Target, the chaperone NapD from Stappiaceae: MSETAHEHHISSAVVSVVPEHAEGVIRSLEAMADTEVHHRTDSKIVIVLEGPSEKAIGGRLAQIALLDHVLSANLVYEIIDTGTADTAATVEGGQP

Starting antibody Fv: VH: EVQLQESGPGLVKPSQSLSLTCTVTGYSNISHDFWNWLRQLPGNKLEWMGYIFVDILIEYNPSLKRRISITRDTSKNQFFLQLNSVTTEDTATYYCARIDIRIIGGMDYWGQGTSVTVSS VL: DIQMTQTTSSLSASLGDRVTISCRASQDISKYFNWYQQKPDGTVKLLIYYASRLHSGVPSRFSGSGSGTDYSLTISNLDQDDIATYFCQQDYNSSSTFGGGTKLEIK

The site lies mainly on the target's β-strands. Ser12, Val46, Val76, Tyr77 and Ile79 offer a largely nonpolar surface to the heavy chain, while both chains meet a more polar stretch from Glu36 to Thr41. The light chain also reaches Glu30 on a helix.

Binder residues carry the prefix H: (heavy) or L: (light), and target residues carry none. Numbering is sequential along each chain. All structures and outcomes are computed, with designs compared by a predicted interface score and not by experiment.

## Trial 1

L:p.Asp91His is far superior to the starting design by the score and is carried forward. The aspartate in CDR-L3 has no stable contact, whereas the histidine grazes His38. Elsewhere, H:Ile56 comes to rest on Val76. These contacts seem too modest to explain the gain, which may partly reflect removing an unpaired charge near the interface.

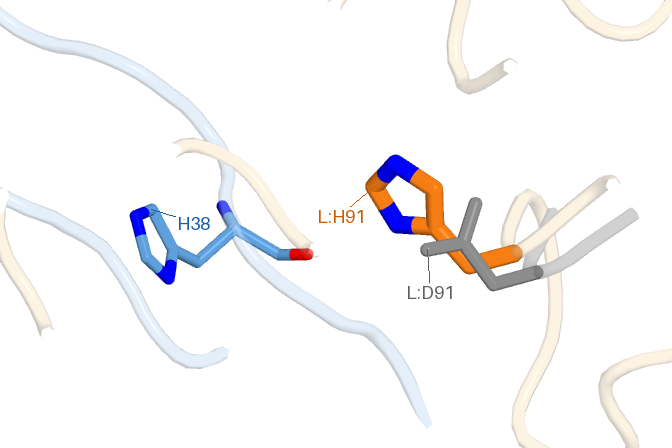
L:p.Asp91His beside His38, with the old side chain in gray, the new one in orange and target residues in blue. Dashes in these pictures mark polar contacts in a single prediction; the text goes by what most predictions agree on, which may be fewer bonds.

## Trial 2

H:p.Arg102Tyr scores about level with the best design so far and is not kept. In CDR-H3 the arginine lies against Ile10, and the tyrosine extends this to Val48, Tyr77 and Ile79. However, H:Ile56 leaves Val76 and H:Ile103 loses its backbone hydrogen bond to His38, which may offset the wider packing.

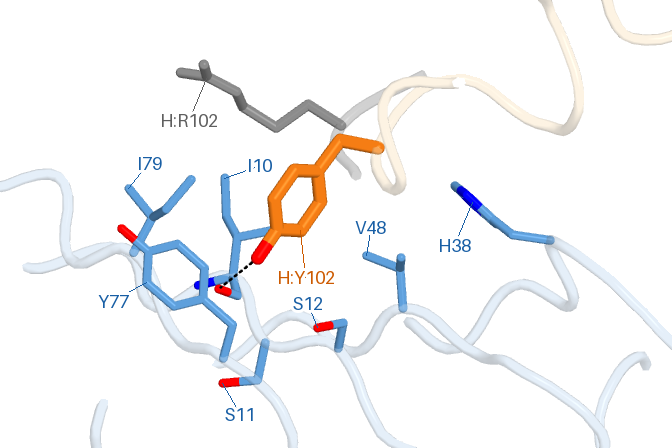
H:p.Arg102Tyr with Ile10, Val48, Tyr77 and Ile79.

## Trial 3

H:p.Tyr27Thr/L:p.Tyr92Trp leaves the score essentially unchanged, and neither edit is retained. Neither residue at H:27 in CDR-H1 holds a steady contact. L:Tyr92 in CDR-L3 lies along Arg40 and hydrogen-bonds to it, while tryptophan only brushes Arg40 and Glu23. The tyrosine's interactions therefore appear dispensable.

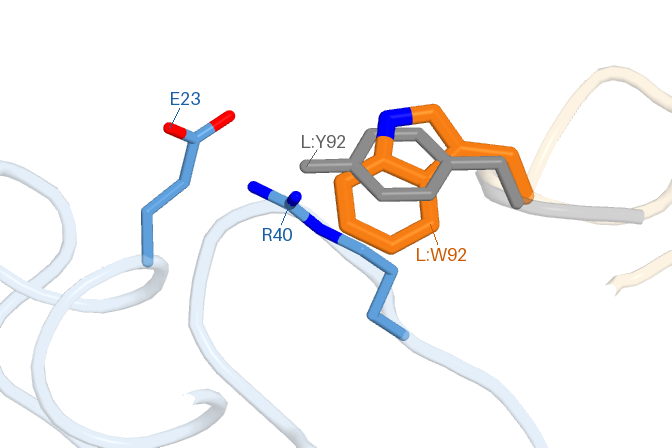
L:p.Tyr92Trp with Glu23 and Arg40.

## Trial 4

By the score, H:p.Phe53Met/L:p.Arg53His is inferior and is discarded. In CDR-H2, methionine touches Val76 where phenylalanine touched Val46. In CDR-L2, histidine makes no lasting contact, so the arginine's salt bridge to Glu36 disappears. L:Asn93 gains Arg40, but H:Ile56 leaves Val76 and H:Leu57 leaves Thr41. Losing either the ring or the charge pair could be responsible.

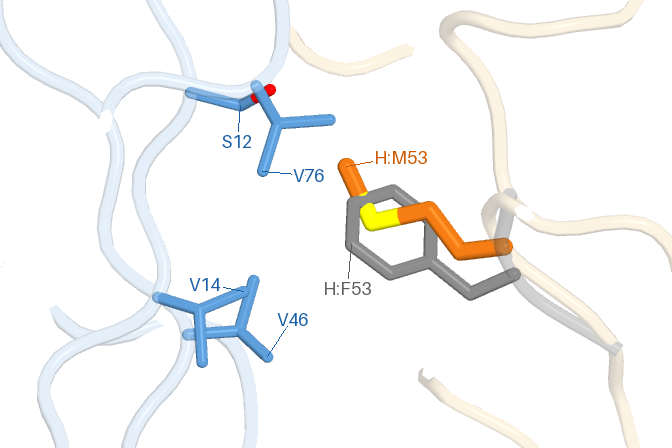
H:p.Phe53Met with Val46 and Val76.

## Trial 5

H:p.Ser31Gly/L:p.Ser30Trp is superior by the score and becomes the best design so far. H:31 in CDR-H1 has no steady contact before or after. In CDR-L1, tryptophan reaches Arg27 on the helix, where serine engaged nothing, although L:Tyr92 stops packing against Arg40. An indole suits arginine's long, flat-ended side chain and is a plausible source of the gain, but the edits are not tested separately.

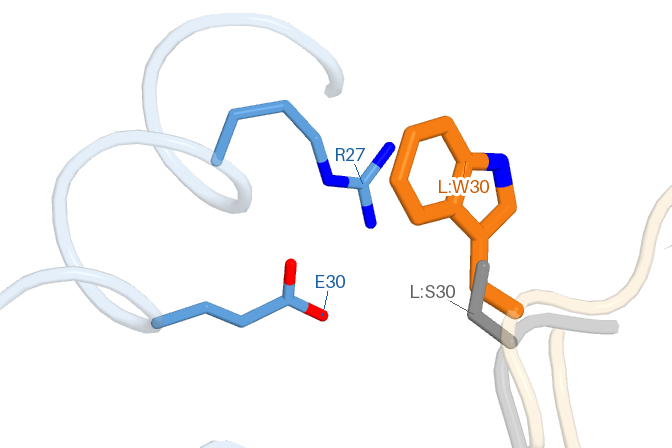
L:p.Ser30Trp with Arg27 and Glu30.

## Trial 6

H:p.Phe34Thr/H:p.Ile103Gln/H:p.Gly105Gln/L:p.Tyr32Leu is far inferior by the score and is dropped. The model cannot place this binder with confidence, so its new contacts are unknown. Beforehand, H:Phe34 covers His39 and Val46, the H:Ile103 backbone bonds to His38, and H:Gly105 skims His38. L:Tyr32 bonds to Glu30 and rests on Val37. With so much disturbed, no single edit can be blamed.

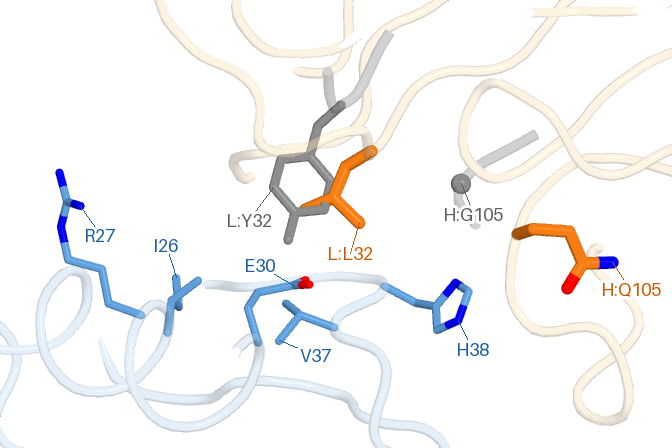
L:p.Tyr32Leu and H:p.Gly105Gln with Glu30, Val37 and His38.

## Trial 7

H:p.Phe53Trp/H:p.Ile56Val/L:p.Tyr92Gly/L:p.Asn93Gly proves superior by the score, and all four edits are carried forward. The larger ring at H:53 keeps Val46 and Val76 and adds Ser12 and Val14, while H:Val56 still meets Val76. L:Gly92 replaces the tyrosine's hydrogen bonds to Glu23 and Arg40 with a backbone bond to Arg40. L:Gly93, like the asparagine, only grazes Arg40.

H:Ile101 also trades Ile79 for Ser12 and Val48, and L:His91 bonds to the His38 backbone. Fuller cover of the valines and a more pliable CDR-L3 may both contribute.

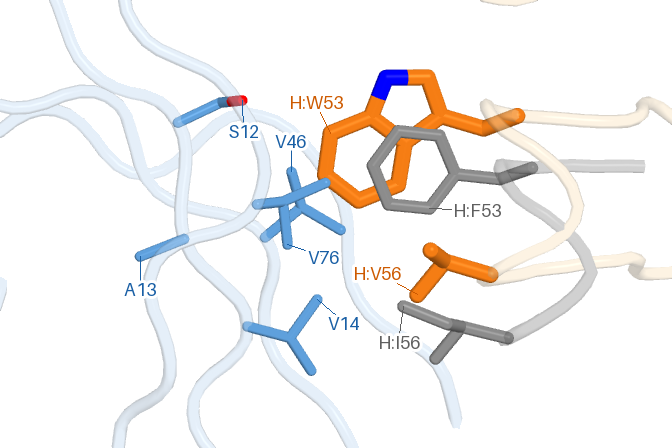
H:p.Phe53Trp/H:p.Ile56Val with Ser12, Val14, Val46 and Val76.

## Trial 8

The score shows no clear difference for H:p.His32Ser/H:p.Arg102Tyr, which is set aside. Serine in CDR-H1 keeps the histidine's contact with Tyr77 but not Ile79. Tyrosine settles on Ile10, where the arginine only skims Ile10, His38 and Ile79. H:Ile101 picks up Ile79 but loses its backbone bond to His38. Gains and losses seem to balance.

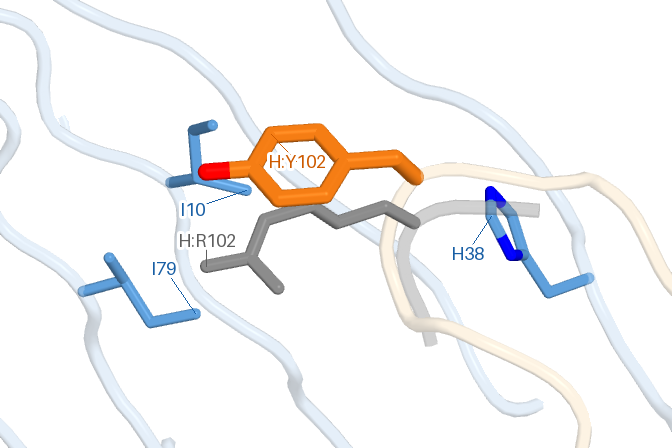
H:p.Arg102Tyr with Ile10, His38 and Ile79.

## Trial 9

H:p.Tyr27Gly is comparable by the score and is not adopted. The tyrosine now touches Val91, near the target's C-terminus, and glycine gives up that contact. This peripheral packing appears to add little, consistent with the tolerance of threonine in trial 3.

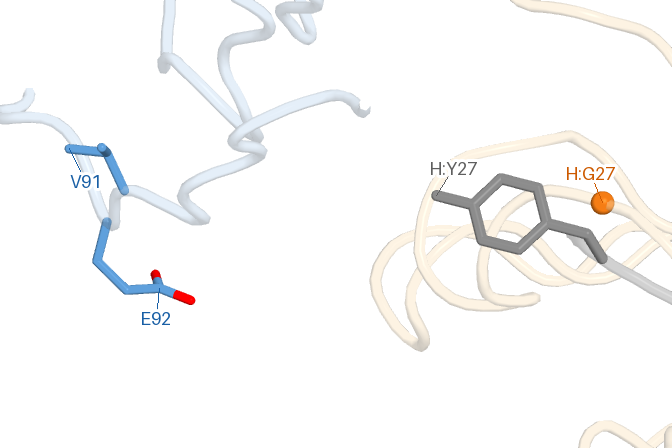
H:p.Tyr27Gly with Val91 and Glu92.

## Trial 10

H:p.His32Trp/L:p.Tyr32Leu scores as markedly inferior and is rejected. Tryptophan meets Tyr77 and Ile79, as histidine does. Leucine keeps Val37 but loses both the packing and the hydrogen bond with Glu30. L:Gly92 also loses its bond to Arg40. New contacts from L:Gln27 to Glu23, and from L:Trp30 to Glu23 and Ile26, do not compensate. The missing tyrosine is a likely cause, though bulk at H:32 may also matter.

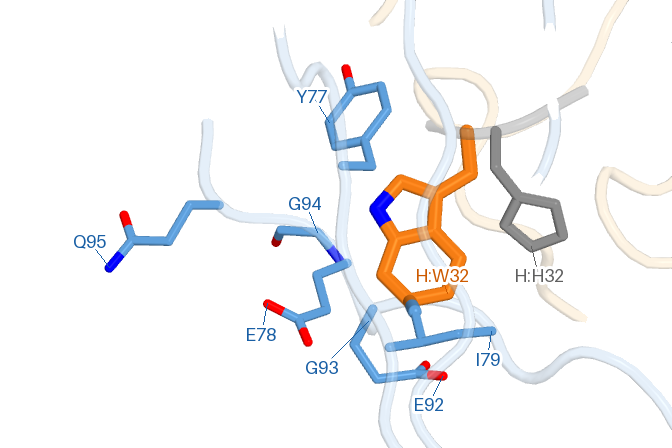
H:p.His32Trp with Tyr77 and Ile79.

## Trial 11

H:p.Arg102Thr/L:p.Tyr32Leu is far inferior by the score and is not kept. Threonine rests on Ile10, which the arginine only grazes. Leucine again keeps Val37 and loses Glu30, although L:Tyr50 now bonds to that glutamate. L:Trp30 moves from Arg27 to Glu23 and Ile26, H:Leu57 leaves Thr41, and L:Gly92 loses its bond to Arg40. Every design with L:Leu32 so far fares badly, suggesting that the tyrosine matters, although the edit is never made alone.

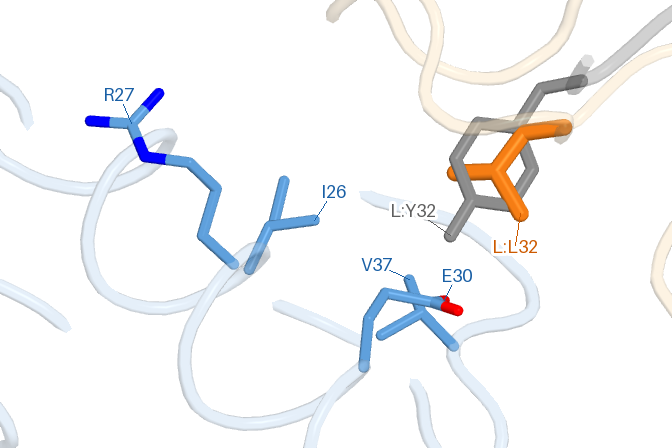
L:p.Tyr32Leu with Ile26, Arg27, Glu30 and Val37.

## Trial 12

By the score, H:p.Trp53Leu/H:p.Ile104Gln is inferior by a wide margin and is discarded. Leucine holds none of the tryptophan's contacts with Ser12, Val14, Val46 and Val76. Glutamine in CDR-H3 preserves the isoleucine's packing against Glu36 and His38 and adds a bond to the Val37 backbone. H:Ile101 swaps Val48 for Tyr77. Uncovering the valines is the likelier cause, in keeping with the methionine in trial 4.

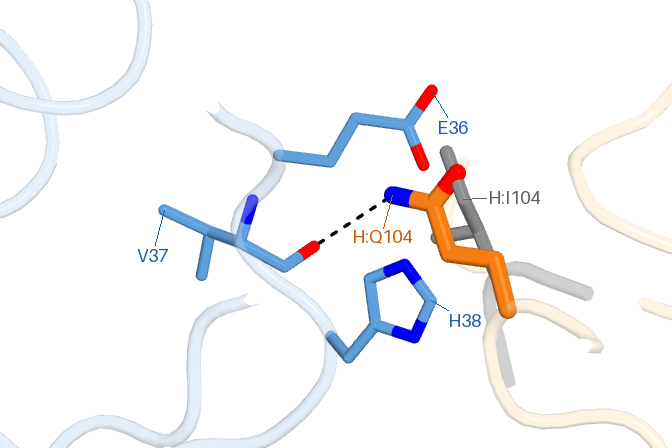
H:p.Ile104Gln with Glu36, Val37 and His38.

## Trial 13

L:p.Gly93Trp is inferior by the score, so glycine stays. Tryptophan presses against Arg40 more fully, but L:His91 loses its bond to the His38 backbone and L:Tyr32 stops packing against Glu30. H:Leu57 moves from Thr41 to Lys44, while H:Phe34 and the H:Gly105 backbone gain His38. Bulk here seems to unsettle neighboring light-chain contacts.

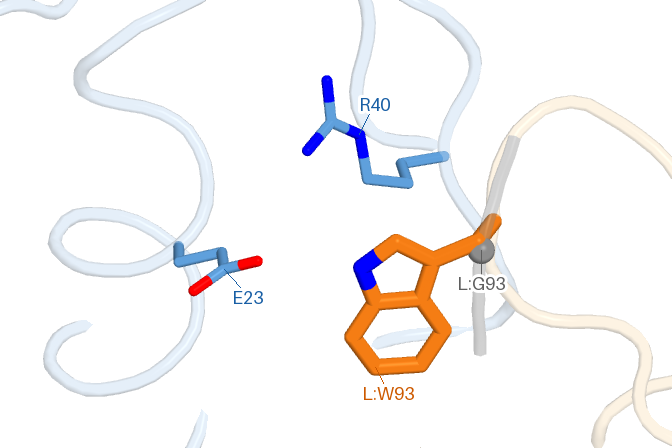
L:p.Gly93Trp with Glu23 and Arg40.

## Trial 14

H:p.Leu57Tyr is far inferior by the score and is dropped. The leucine in CDR-H2 sits against Thr41 in a target loop, whereas tyrosine reaches Val14 and Lys44 instead. H:Ile101 again exchanges Val48 for Tyr77. The ring may be too large to fit without displacing nearby packing.

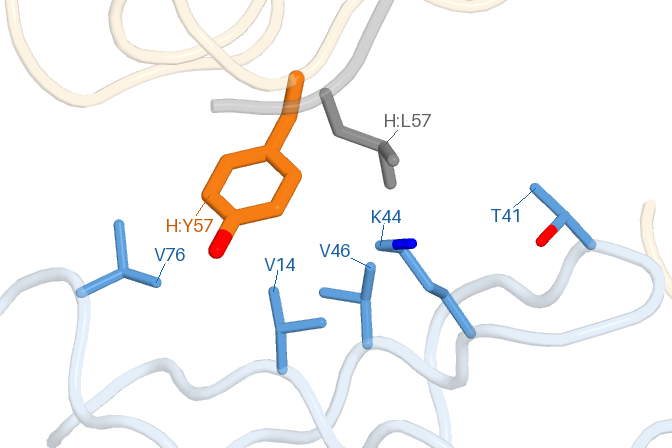
H:p.Leu57Tyr with Val14, Thr41 and Lys44.

## Trial 15

The score rates H:p.Arg102Glu as greatly inferior, and arginine is retained. Both side chains only skim Ile10 and His38, with the arginine also grazing Ile79. L:Gly92 loses its bond to Arg40. These small changes hardly explain the drop. Since neutral tyrosine is tolerated, negative charge on this acidic target may be the problem.

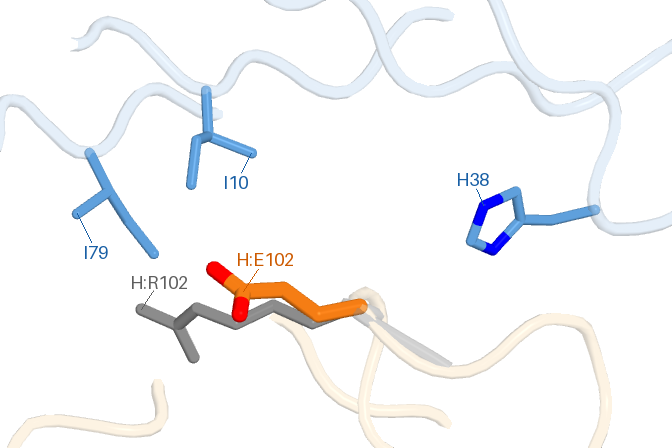
H:p.Arg102Glu with Ile10, His38 and Ile79.

## Trial 16

H:p.Asn29Lys/H:p.Gly31Phe/H:p.Phe34Leu/H:p.Ile101Leu is inferior by the score and is set aside. H:Lys29 forms a salt bridge with Asp86, where asparagine brushed Tyr77, and H:31 remains unengaged. H:Leu34 meets His39 instead of Val46. H:Leu101 keeps the backbone bond to His38 but exchanges Ser12 and Val48 for Val46.

Elsewhere, H:Leu57 shifts from Thr41 to Lys44, L:His91 gains His39, and L:Ser94 packs against Asp42. Altered packing over the strands may outweigh the new salt bridge.

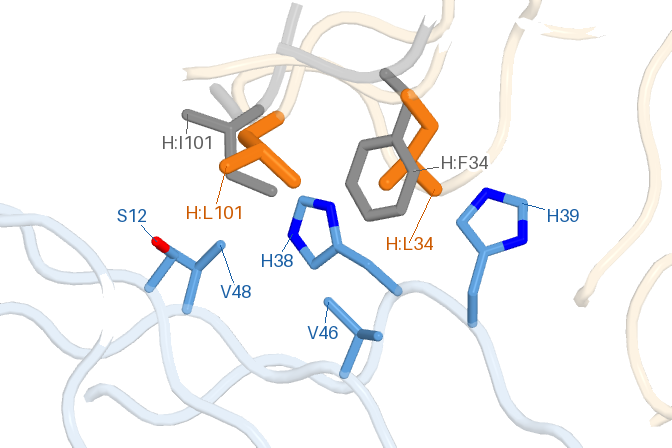
H:p.Ile101Leu/H:p.Phe34Leu with Ser12, His38, His39, Val46 and Val48.

## Trial 17

H:p.Gly31Leu/H:p.Glu59Val/L:p.Gly92Asn/L:p.Gly93Pro scores as far inferior and is rejected. H:Leu31 newly grazes Tyr77, and H:Val59 retains little of the glutamate's contact with Thr41. L:Asn92 lacks the glycine's backbone bond to Arg40, although L:Pro93 lies closer against that residue. The binder shifts, and L:Ser94 loses Thr41 and its hydrogen bond to Asp42. A stiffer CDR-L3 is one possible cause.

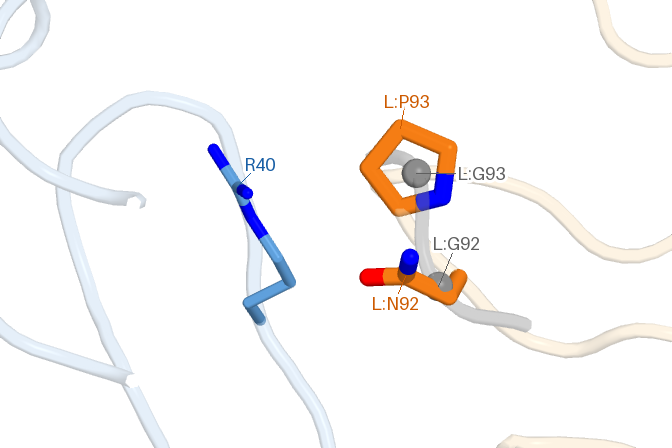
L:p.Gly93Pro/L:p.Gly92Asn with Arg40.

## Trial 18

H:p.Tyr51Phe/H:p.Leu57Trp/H:p.Arg102Ile/L:p.Ser94Gly is markedly inferior by the score and is not adopted. H:Phe51 still touches His39 but has no hydroxyl to bond with it. H:Trp57 spreads from Thr41 onto Val14, Lys44 and Val46, while H:Ile102 only skims His38. L:Gly94 gives up Thr41 and Asp42 and merely brushes Arg40.

The binder moves, with H:Trp53 losing Ser12 and H:Ile101 losing Val48. Lost hydrogen bonds and, as in trial 14, bulk at H:57 may both play a part.

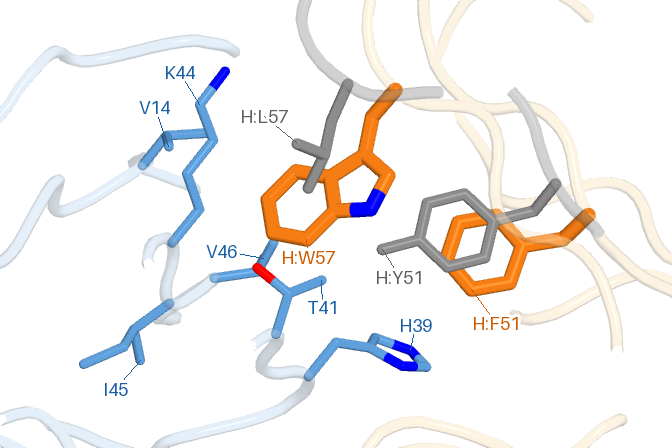
H:p.Leu57Trp/H:p.Tyr51Phe with Val14, His39, Thr41, Lys44 and Val46.

## Final design and target preferences

The best design overall comes from trial 7 and includes the edits of trials 1 and 5. It is far superior to the start by the score, and its interface is predicted with confidence.

Final sequence: VH: EVQLQESGPGLVKPSQSLSLTCTVTGYSNIGHDFWNWLRQLPGNKLEWMGYIWVDVLIEYNPSLKRRISITRDTSKNQFFLQLNSVTTEDTATYYCARIDIRIIGGMDYWGQGTSVTVSS VL: DIQMTQTTSSLSASLGDRVTISCRASQDIWKYFNWYQQKPDGTVKLLIYYASRLHSGVPSRFSGSGSGTDYSLTISNLDQDDIATYFCQQHGGSSSTFGGGTKLEIK

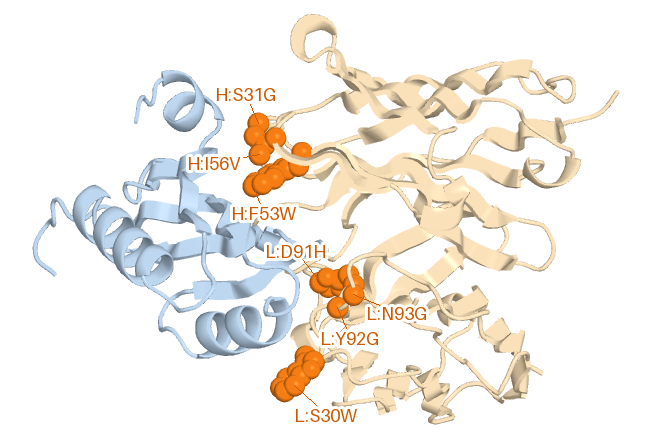
The final complex, with the target in pale blue, the binder in pale orange and side chains that differ from the start as orange spheres.

On the nonpolar strand surface, the predictions favor a large aromatic at H:53, with tryptophan covering Ser12, Val14, Val46 and Val76. Around it sit H:Phe34 on Val46, H:Val56 on Val76 and H:Ile101 on Ser12 and Val48.

Along the polar stretch, they favor histidine over aspartate at L:91, the only gain traced to a single edit. L:His91 and the backbones of H:Ile101 and H:Ile103 bond to His38. The best design also pairs L:Arg53 with Glu36, H:Tyr51 with His39, H:Leu57 with Thr41 and L:Ser94 with Asp42, and has glycines at L:92 and L:93 beside Arg40. At the helix, the preference is for aromatics, with L:Trp30 against Arg27 and L:Tyr32 bonding to Glu30. Most of these preferences are inferred from combined edits. H:27 appears tolerant.

Single edits argue against glutamate at H:102, tyrosine at H:57 and tryptophan at L:93. Combined edits also argue against leucine at L:32 and smaller, nonaromatic residues at H:53. Extra contacts are not expected to strengthen binding when they displace the existing packing and hydrogen bonds.